Tuning a minibinder for a bacterial HIRAN domain-containing protein

Target, a bacterial HIRAN domain-containing protein: MSHEIIPVSPELLALIGTEGINALGLPKREIFLLDIVVAGTSFCPIVQELYPTLLPDTVLRMVRQPPNEHDENAIAIYYEEHRIGYVPQELNLVISRLMDAGKEFYARVVQVKKIHEWVRISAKLFMIE

Starting minibinder: DEEEEEEEAAYYYEEGEYRSRFSRRIQEILADIVLEAIDNGGDGEFIRMVLNMAFEIINGFAQ

The predicted pose of the binder on its target:
């Protein structure tokens, strides 16, 4: 399994995050939840550098954020250690509640397009069983 | 707002503001249902079914 230099597969990412019980390669199931357009990319300047590396099937992390005055259910989306945006506020409630209950999630890039200055990133969101 | 492209994209998503509030209320109900299923110790097959139903509804709003 090679995952230190190359974007990890969903199975590999799940193994890293839950390697205790599942280190033996037992089946892990992912549940597709939503197709989204990553919100707020224009407020993450690093995206202008990173977007060429966001190829289809690139794995993205979903990170629950502390409640704030703008969105008590905020879920940030990361590529490696860099925040590239958020799950759209209008779609994040159930996922945020499940994350608060200990469930794990990730995203996979579907397509990235640069439209003038806007980097539009579409992705699929998954829960890991 | 400093970016007209950003404003247009934000307007597109803001146009569904009424539907977004309705969707939020539905999502609150769905979250309660899913969490109750988990808290009651439902087996994995039942929880998966509830999740699939919940996100089919939510995904329909995203269309």
């Amino acid at each position: 399994m090679s995952h230190e230099i190359i974007p990890v597969s969903p199975e590999l990412l799940a193994l890293i995050g839950t390697e205790g019980i599942n280190a033996l390669g037992l089946p892990k199931r992912e549940i597709f939840l939503l197709d989204i357009v990553v919100a707020g990319t224009s407020f993450c300047p690093i995206v202008q550098e990173l977007y060429p590396t966001l190829l289809p099937d690139t794995v993205l992390r979903m990170v629950r954020q502390p409640p704030n005055e703008h969105d008590e259910n905020a879920i940030a989306i990361y590529y490696e250690e860099h925040r590239i945006g958020y799950v759209p506020q209008e779609l994040n409630l159930v996922i945020s509640r499940l994350m608060d209950a200990g469930k794990e999630f990730y995203a996979r890039v579907v397509q990235v397009k640069k439209i003038h200055e806007w980097v539009r990133i579409s992705a699929k969101l998954f829960m890991i069983e | 707002d400093e970016e007209e492209e950003e404003e247009e994209a934000a307007y597109y998503y803001e146009e569904g503001e009424y539907r977004s509030r309705f969707s939020r209320r539905i999502q609150e109900i769905l979250a309660d249902i899913v969490l109750e299923a988990i808290d009651n110790g439902g087996d994995g097959e039942f929880i998966r079914m509830v999740l699939n139903m919940a996100f089919e509804i939510i995904n329909g709003f995203a269309q």

All structures and changes in binding described here are predicted, not measured.

1. Does the binder gain or lose affinity with Arg24 to Leu and Leu35 to Val? It is predicted to lose a great deal against the starting design, our first reference. In binder helix 1, Leu24 rests against target Leu93, which arginine only grazed, but the shorter Val35 gives up light contacts with target Leu98 and Ala101. The binder also settles differently, and neither mutation can be blamed alone.

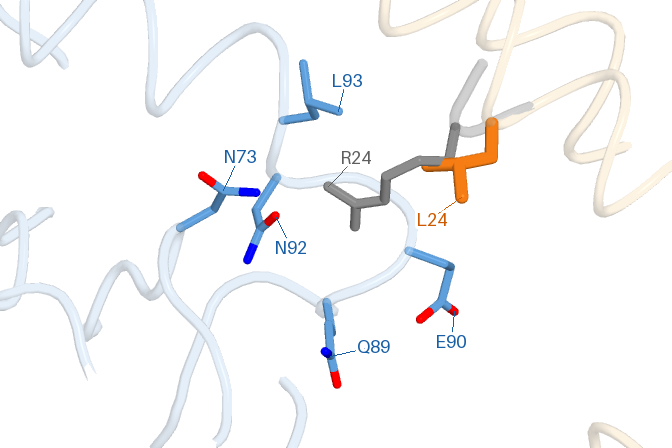
Arg24 to Leu near target Asn73 and Leu93, with the old side chain gray, the new one orange and target residues blue. Throughout, dashed lines are the polar contacts of just the one model drawn; a bond that most other predictions lack is treated as absent in the text.

2. Which way do Phe55 to Ile and Ile58 to Leu move the binder's affinity? Sharply downward, the prediction says. In the reference, Phe55 on helix 2 nestles among target Leu33, Leu34, Val94 and Ile95, while binder Ile58 meets Val94. The mutant cannot be placed reliably, suggesting that this hydrophobic patch needs a particular size and shape as well as greasiness.

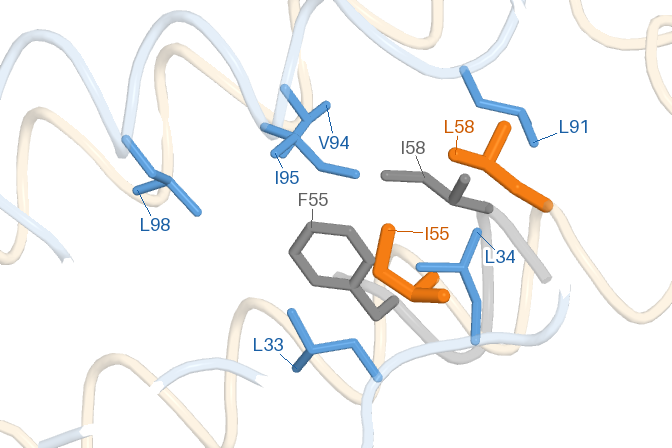
Phe55 to Ile and Ile58 to Leu beside target Leu33, Leu34, Val94 and Ile95.

3. What are the binder mutations Arg19 to Lys and Asn59 to Arg likely to do to binding? They are predicted to enhance it. Position 19 on helix 1 stays off the target. On helix 2, Asn59 leaned on target Leu34, whereas the longer arginine brushes the strand from Phe32 to Leu34. Binder Leu35 and Leu51 gain contacts with target Leu98 and Ile31, respectively, which may explain the benefit. This mutant becomes the reference.

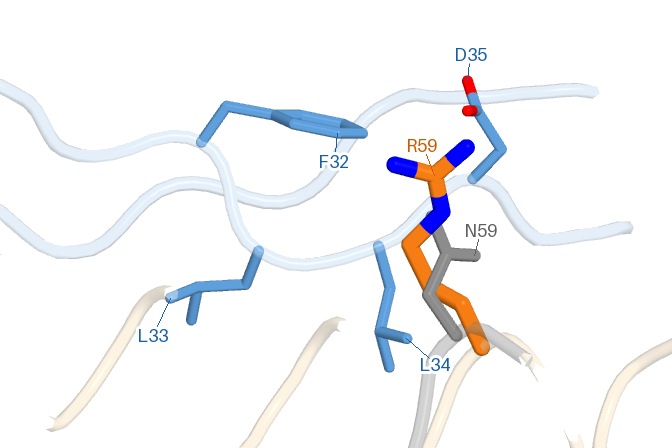
Asn59 to Arg alongside target Phe32, Leu33 and Leu34.

4. What happens if we give the binder Ser23 to Asn, Leu51 to Ile and Ala62 to Leu? Predicted binding is roughly unchanged, so the reference stands. Position 23 loses a faint contact with target Glu90. On helix 2, Ile51 still meets target Ile31 and Met127, and Leu62 still meets target Leu91. The binder repositions and its Glu45 and Arg48 engage target Arg29, without net benefit.

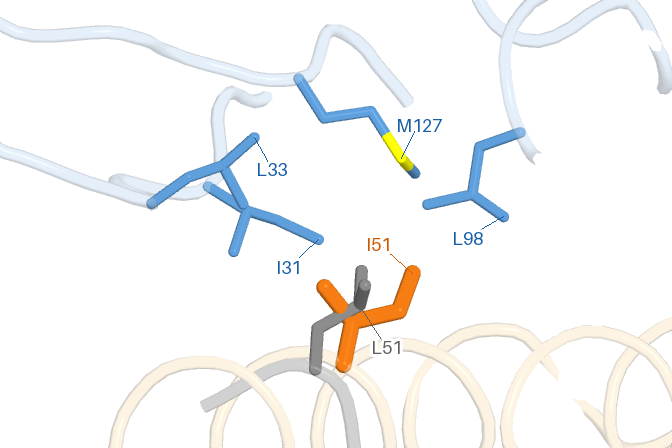
Leu51 to Ile near target Ile31 and Met127.

5. Is affinity gained or lost when the binder takes Tyr13 to Glu, Arg24 to Tyr and Ile58 to Lys? A large loss is predicted, with no dependable bound structure. In the reference, Tyr13 is off the interface, Arg24 lies against target Leu93, and Ile58 touches target Leu34 and Val94. Putting lysine's charge against these last two is a plausible cause, though it is not tested alone.

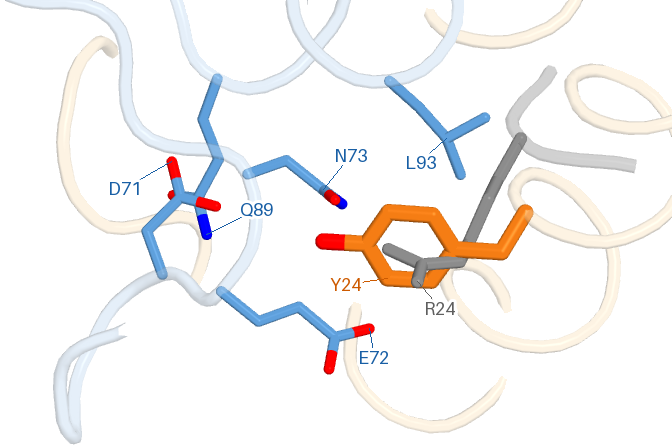
Arg24 to Tyr near target Asn73 and Leu93.

6. In which direction do Glu6 to Leu, Glu7 to Ala and Asn52 to Arg shift the binder's affinity? Downward; it is expected to drop. None of the new side chains holds on to the target, whereas Glu6 on helix 1 skimmed target Ile115, and Asn52 on helix 2 skimmed target Ile31 and Phe32. Binder Leu51 also loses target Ile31, so a looser fit along that strand may be responsible.

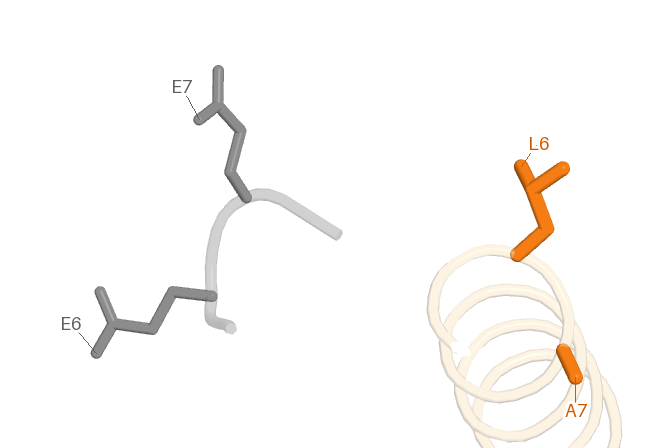
Glu6 to Leu and Glu7 to Ala, with the old binder overlaid on the new pose and no target residue close enough to draw.

7. What are Glu3 to Asp, Tyr11 to Phe and Phe55 to Glu likely to do to the binder's grip? They are predicted to weaken it greatly, and no credible complex emerges. Of the three original residues, only Phe55 has lasting target contacts. Replacing its ring with a carboxylate probably both strips away packing and forces a charge into a hydrophobic patch.

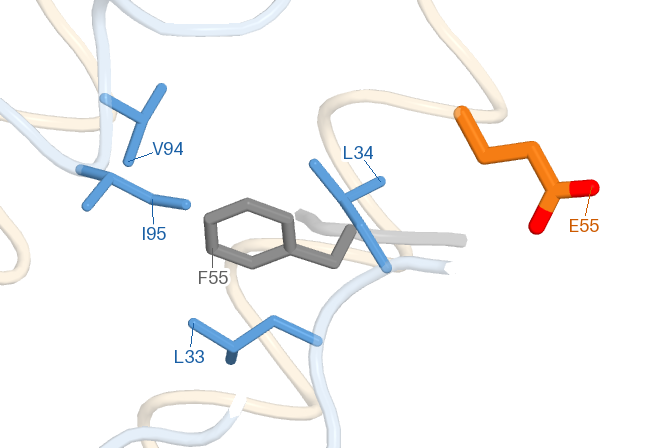
Phe55 to Glu, overlaid on the reference pose, among target Leu33, Leu34, Val94 and Ile95.

8. What happens if we go with Glu3 to Asn, Arg24 to Leu and Gln27 to Leu in the binder? Modelled binding gets much weaker, and the binder's placement becomes uncertain. Glu3 is off the interface, but Arg24 and Gln27 on helix 1 both meet target Leu93 in the reference. Gln27 also hydrogen-bonds to the backbone of target Glu90, which a leucine side chain cannot do. That may matter, although Arg24 to Leu also appears in the poor first mutant.

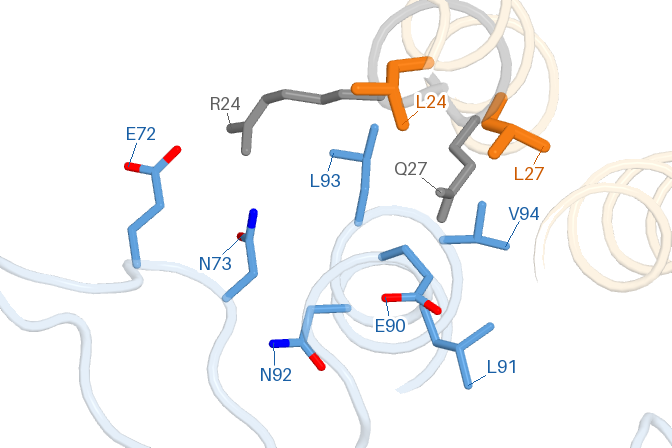
Gln27 to Leu and Arg24 to Leu near target Glu90, Leu93 and Val94.

9. Does the binder gain or lose affinity with Glu7 to Ile and Glu28 to Asp? It loses predicted affinity. Position 7 remains free of the target. Further along helix 1, Glu28 lay against target Leu93, while Asp28 instead forms a salt bridge with target Arg97. Binder Leu35 also reaches Arg97, but binder Leu51 loses target Ile31. The new charge pair apparently does not repay the lost packing.

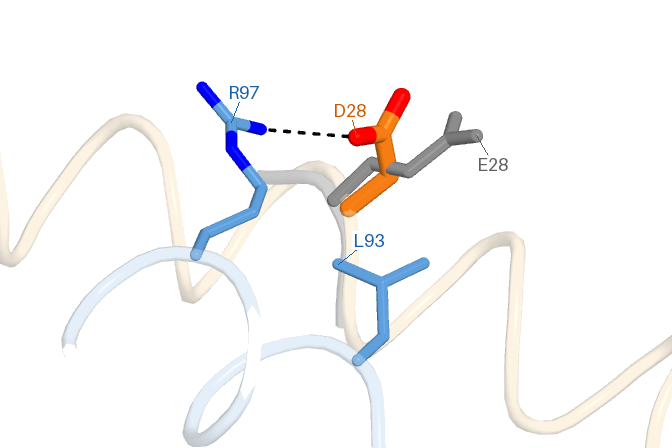
Glu28 to Asp with target Leu93 and Arg97.

10. Which way do Gly44 to Gln and Leu51 to Ile shift the binder's affinity? Upward, by prediction, and this mutant becomes the reference. On helix 2, Gln44 hydrogen-bonds to target Glu129, which glycine scarcely reached, and binder Glu45 gains a salt bridge with target Arg29. Ile51 keeps leucine's partners, target Ile31 and Met127. The added polar contacts may help, but neither mutation is tested alone.

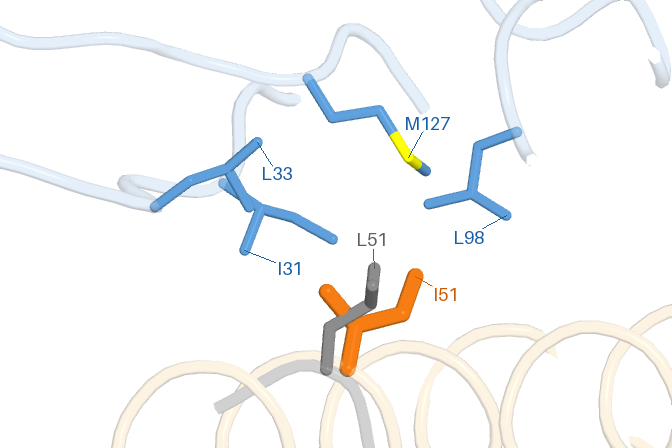
Leu51 to Ile among target Ile31, Leu33, Leu98 and Met127.

11. What is the likely effect of the binder mutations Gln27 to Asn and Leu30 to Asn? Binding is predicted to diminish greatly. Asn27 keeps the hydrogen bond to target Glu90 and the contact with Leu93, but no longer reaches Val94. Binder position 30 grazes Val94 before and after. The binder moves, its Arg59 gaining target Leu34 and its Leu35 losing target Leu98. Shorter reach at 27 may contribute, as may asparagine's poor fit in helices.

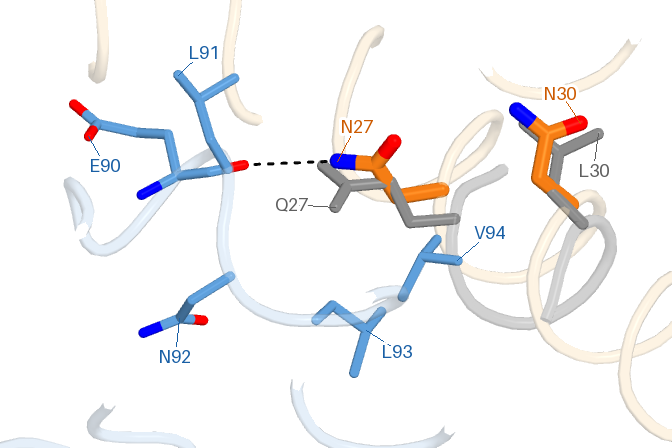
Gln27 to Asn and Leu30 to Asn near target Glu90, Leu93 and Val94.

12. What happens with Asp1 to Asn and Ser20 to Arg in the binder? Very little; computed binding is about the same, and the reference stays. Neither the terminal position 1 nor position 20 on helix 1 engages the target, before or after. Binder Gln44 loses its hydrogen bond to target Glu129, which suggests that this bond is dispensable.

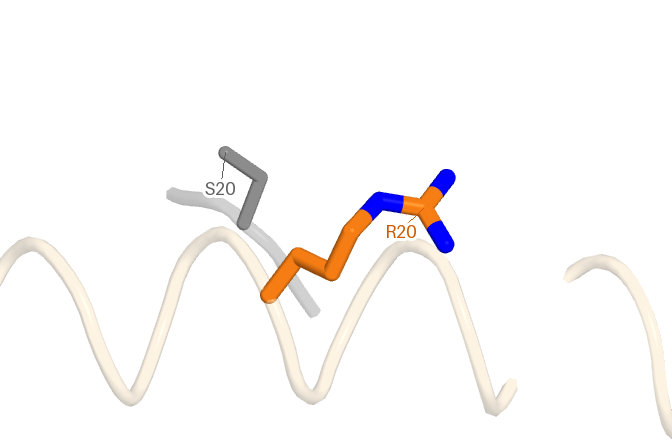
Ser20 to Arg, with no target residue close enough to draw.

13. Is affinity gained or lost when the binder takes Ala10 to Gly, Ser20 to Arg and Ser23 to Leu? A gain is predicted, and all three helix 1 mutations enter the reference. Positions 10 and 20 stay clear of the target. Ser23 brushed target Glu90, and Leu23 brushes Leu91 as well. Binder Gln27 now also rests on Leu91, while binder Leu35 loses target Leu98. Better coverage of the Leu91 loop may help, though these small changes are an incomplete explanation.

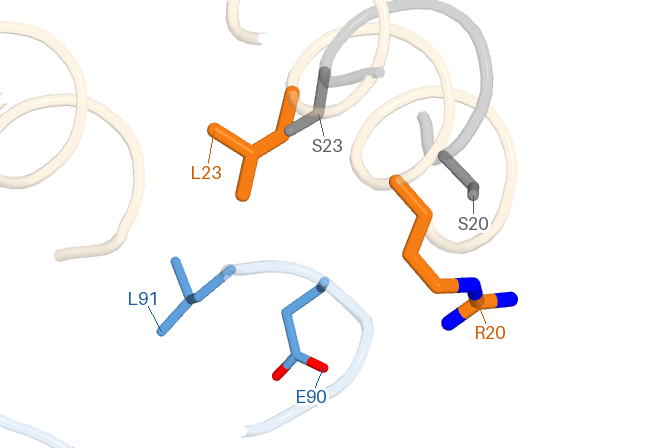
Ser23 to Leu and Ser20 to Arg with target Glu90 and Leu91.

14. In which direction do Asp1 to Asn and Val34 to Ile move the binder's affinity? Neither; it is predicted to stay about level, so the reference holds. Position 1 remains unengaged, and Ile34 on helix 1 meets target Leu98 as valine did. Binder Leu35 regains Leu98 and binder Arg48 hydrogen-bonds to the backbone of target Glu30, but binder Ile38 loses target Lys103.

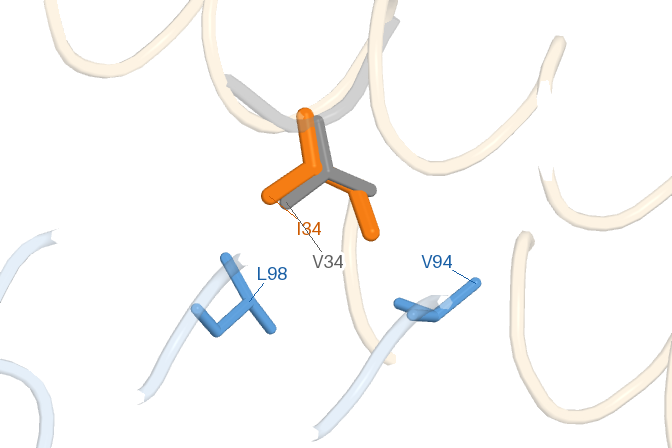
Val34 to Ile beside target Val94 and Leu98.

15. What are the binder mutations Glu14 to Ile, Phe22 to Gln and Val34 to Ile likely to do? Little or nothing to predicted binding, and they are not kept. Positions 14 and 22 on helix 1 lie outside the interface, and Ile34 retains target Leu98. The extra contacts of binder Leu35 and Arg48 appear again, and binder Gln27 adds a hydrogen bond to the backbone of target Val94. More contacts need not mean a better design.

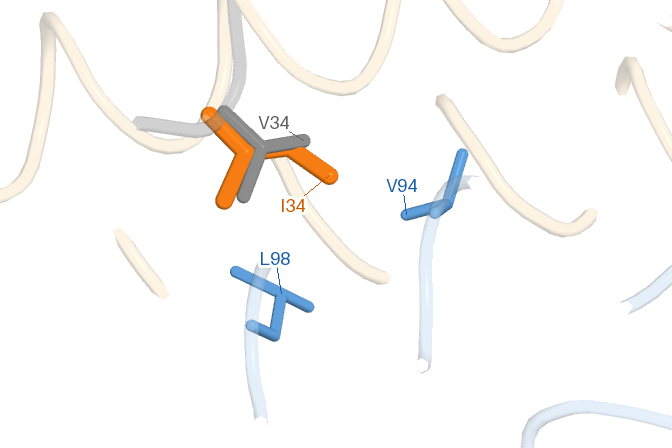
Val34 to Ile with target Val94 and Leu98.

16. What happens if we give the binder Glu7 to Ala and Val34 to Ile? Expected binding is roughly unchanged, and the reference remains. Position 7 has no target partner, while Ile34 keeps target Leu98 and binder Leu35 rejoins it. Across three mutants, isoleucine's extra carbon seems tolerated but unrewarded.

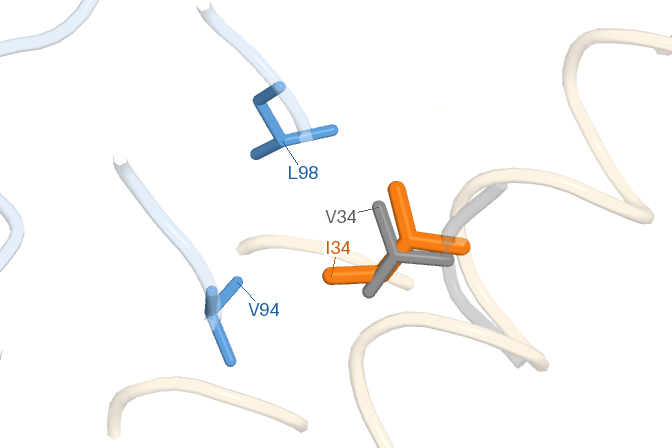
Val34 to Ile near target Val94 and Leu98.

17. Does the binder gain or lose affinity with Ile51 to Asn and Phe55 to Leu? It is predicted to lose heavily, leaving no trustworthy bound arrangement. Asparagine puts a polar group where Ile51 met target Ile31 and Met127. Leucine offers less surface than the ring that spanned target Leu33, Leu34, Val94 and Ile95. Either mutation, or both, could undermine the hydrophobic center.

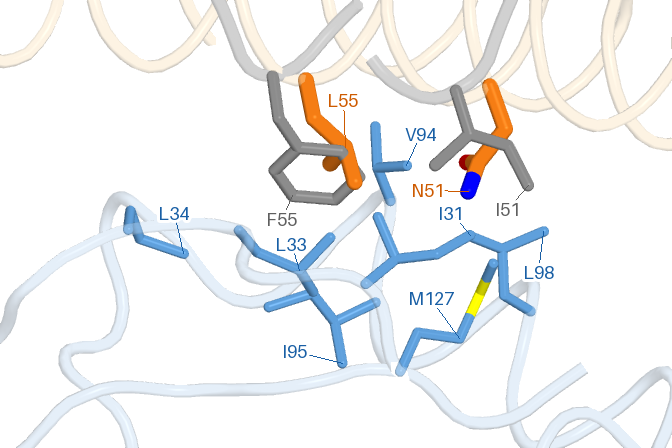
Phe55 to Leu and Ile51 to Asn with target Ile31, Leu33, Leu34, Val94, Ile95 and Met127.

The best design is mutant 13, predicted to bind far better than the start. It carries Ala10 to Gly, Arg19 to Lys, Ser20 to Arg, Ser23 to Leu, Gly44 to Gln, Leu51 to Ile and Asn59 to Arg.

Final sequence: DEEEEEEEAGYYYEEGEYKRRFLRRIQEILADIVLEAIDNGGDQEFIRMVINMAFEIIRGFAQ

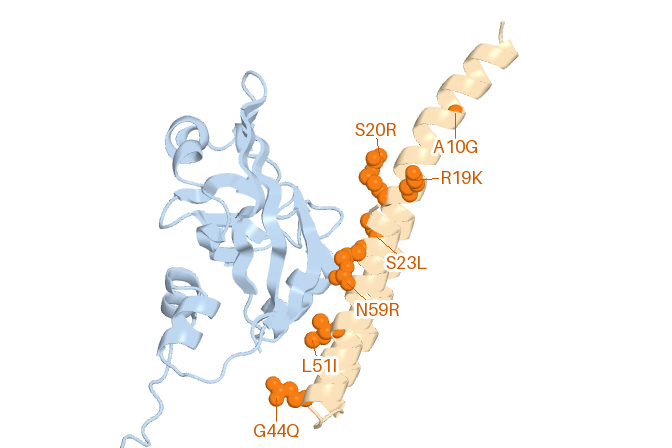
The final complex, with the target pale blue, the binder pale orange and side chains that differ from the start as orange spheres.

The predictions favor a hydrophobic center on binder helix 2: phenylalanine at 55 for target Leu33, Leu34, Val94 and Ile95, isoleucine or leucine at 51 for target Ile31 and Met127, and isoleucine at 58 for target Val94. On helix 1 they favor Gln27, which both hydrogen-bonds to the target backbone and reaches Val94. Binder Glu28 covers target Leu93, the small Ala31 fits against target Val94 and Arg97, and valine or isoleucine at 34 meets target Leu98.

At the edges, the favored binder has Leu23 near target Leu91, Gln44 and Arg48 paired with target Glu129, Glu45 paired with target Arg29, and Arg59 hydrogen-bonded to the backbone of target Leu33, though their separate contributions are unknown. Judging from mutants with several changes each, the predictions disfavor charged or polar residues at binder positions 51, 55 and 58, smaller aliphatic replacements for Phe55, shorter side chains at 27 or 28, and leucine or tyrosine in place of Arg24.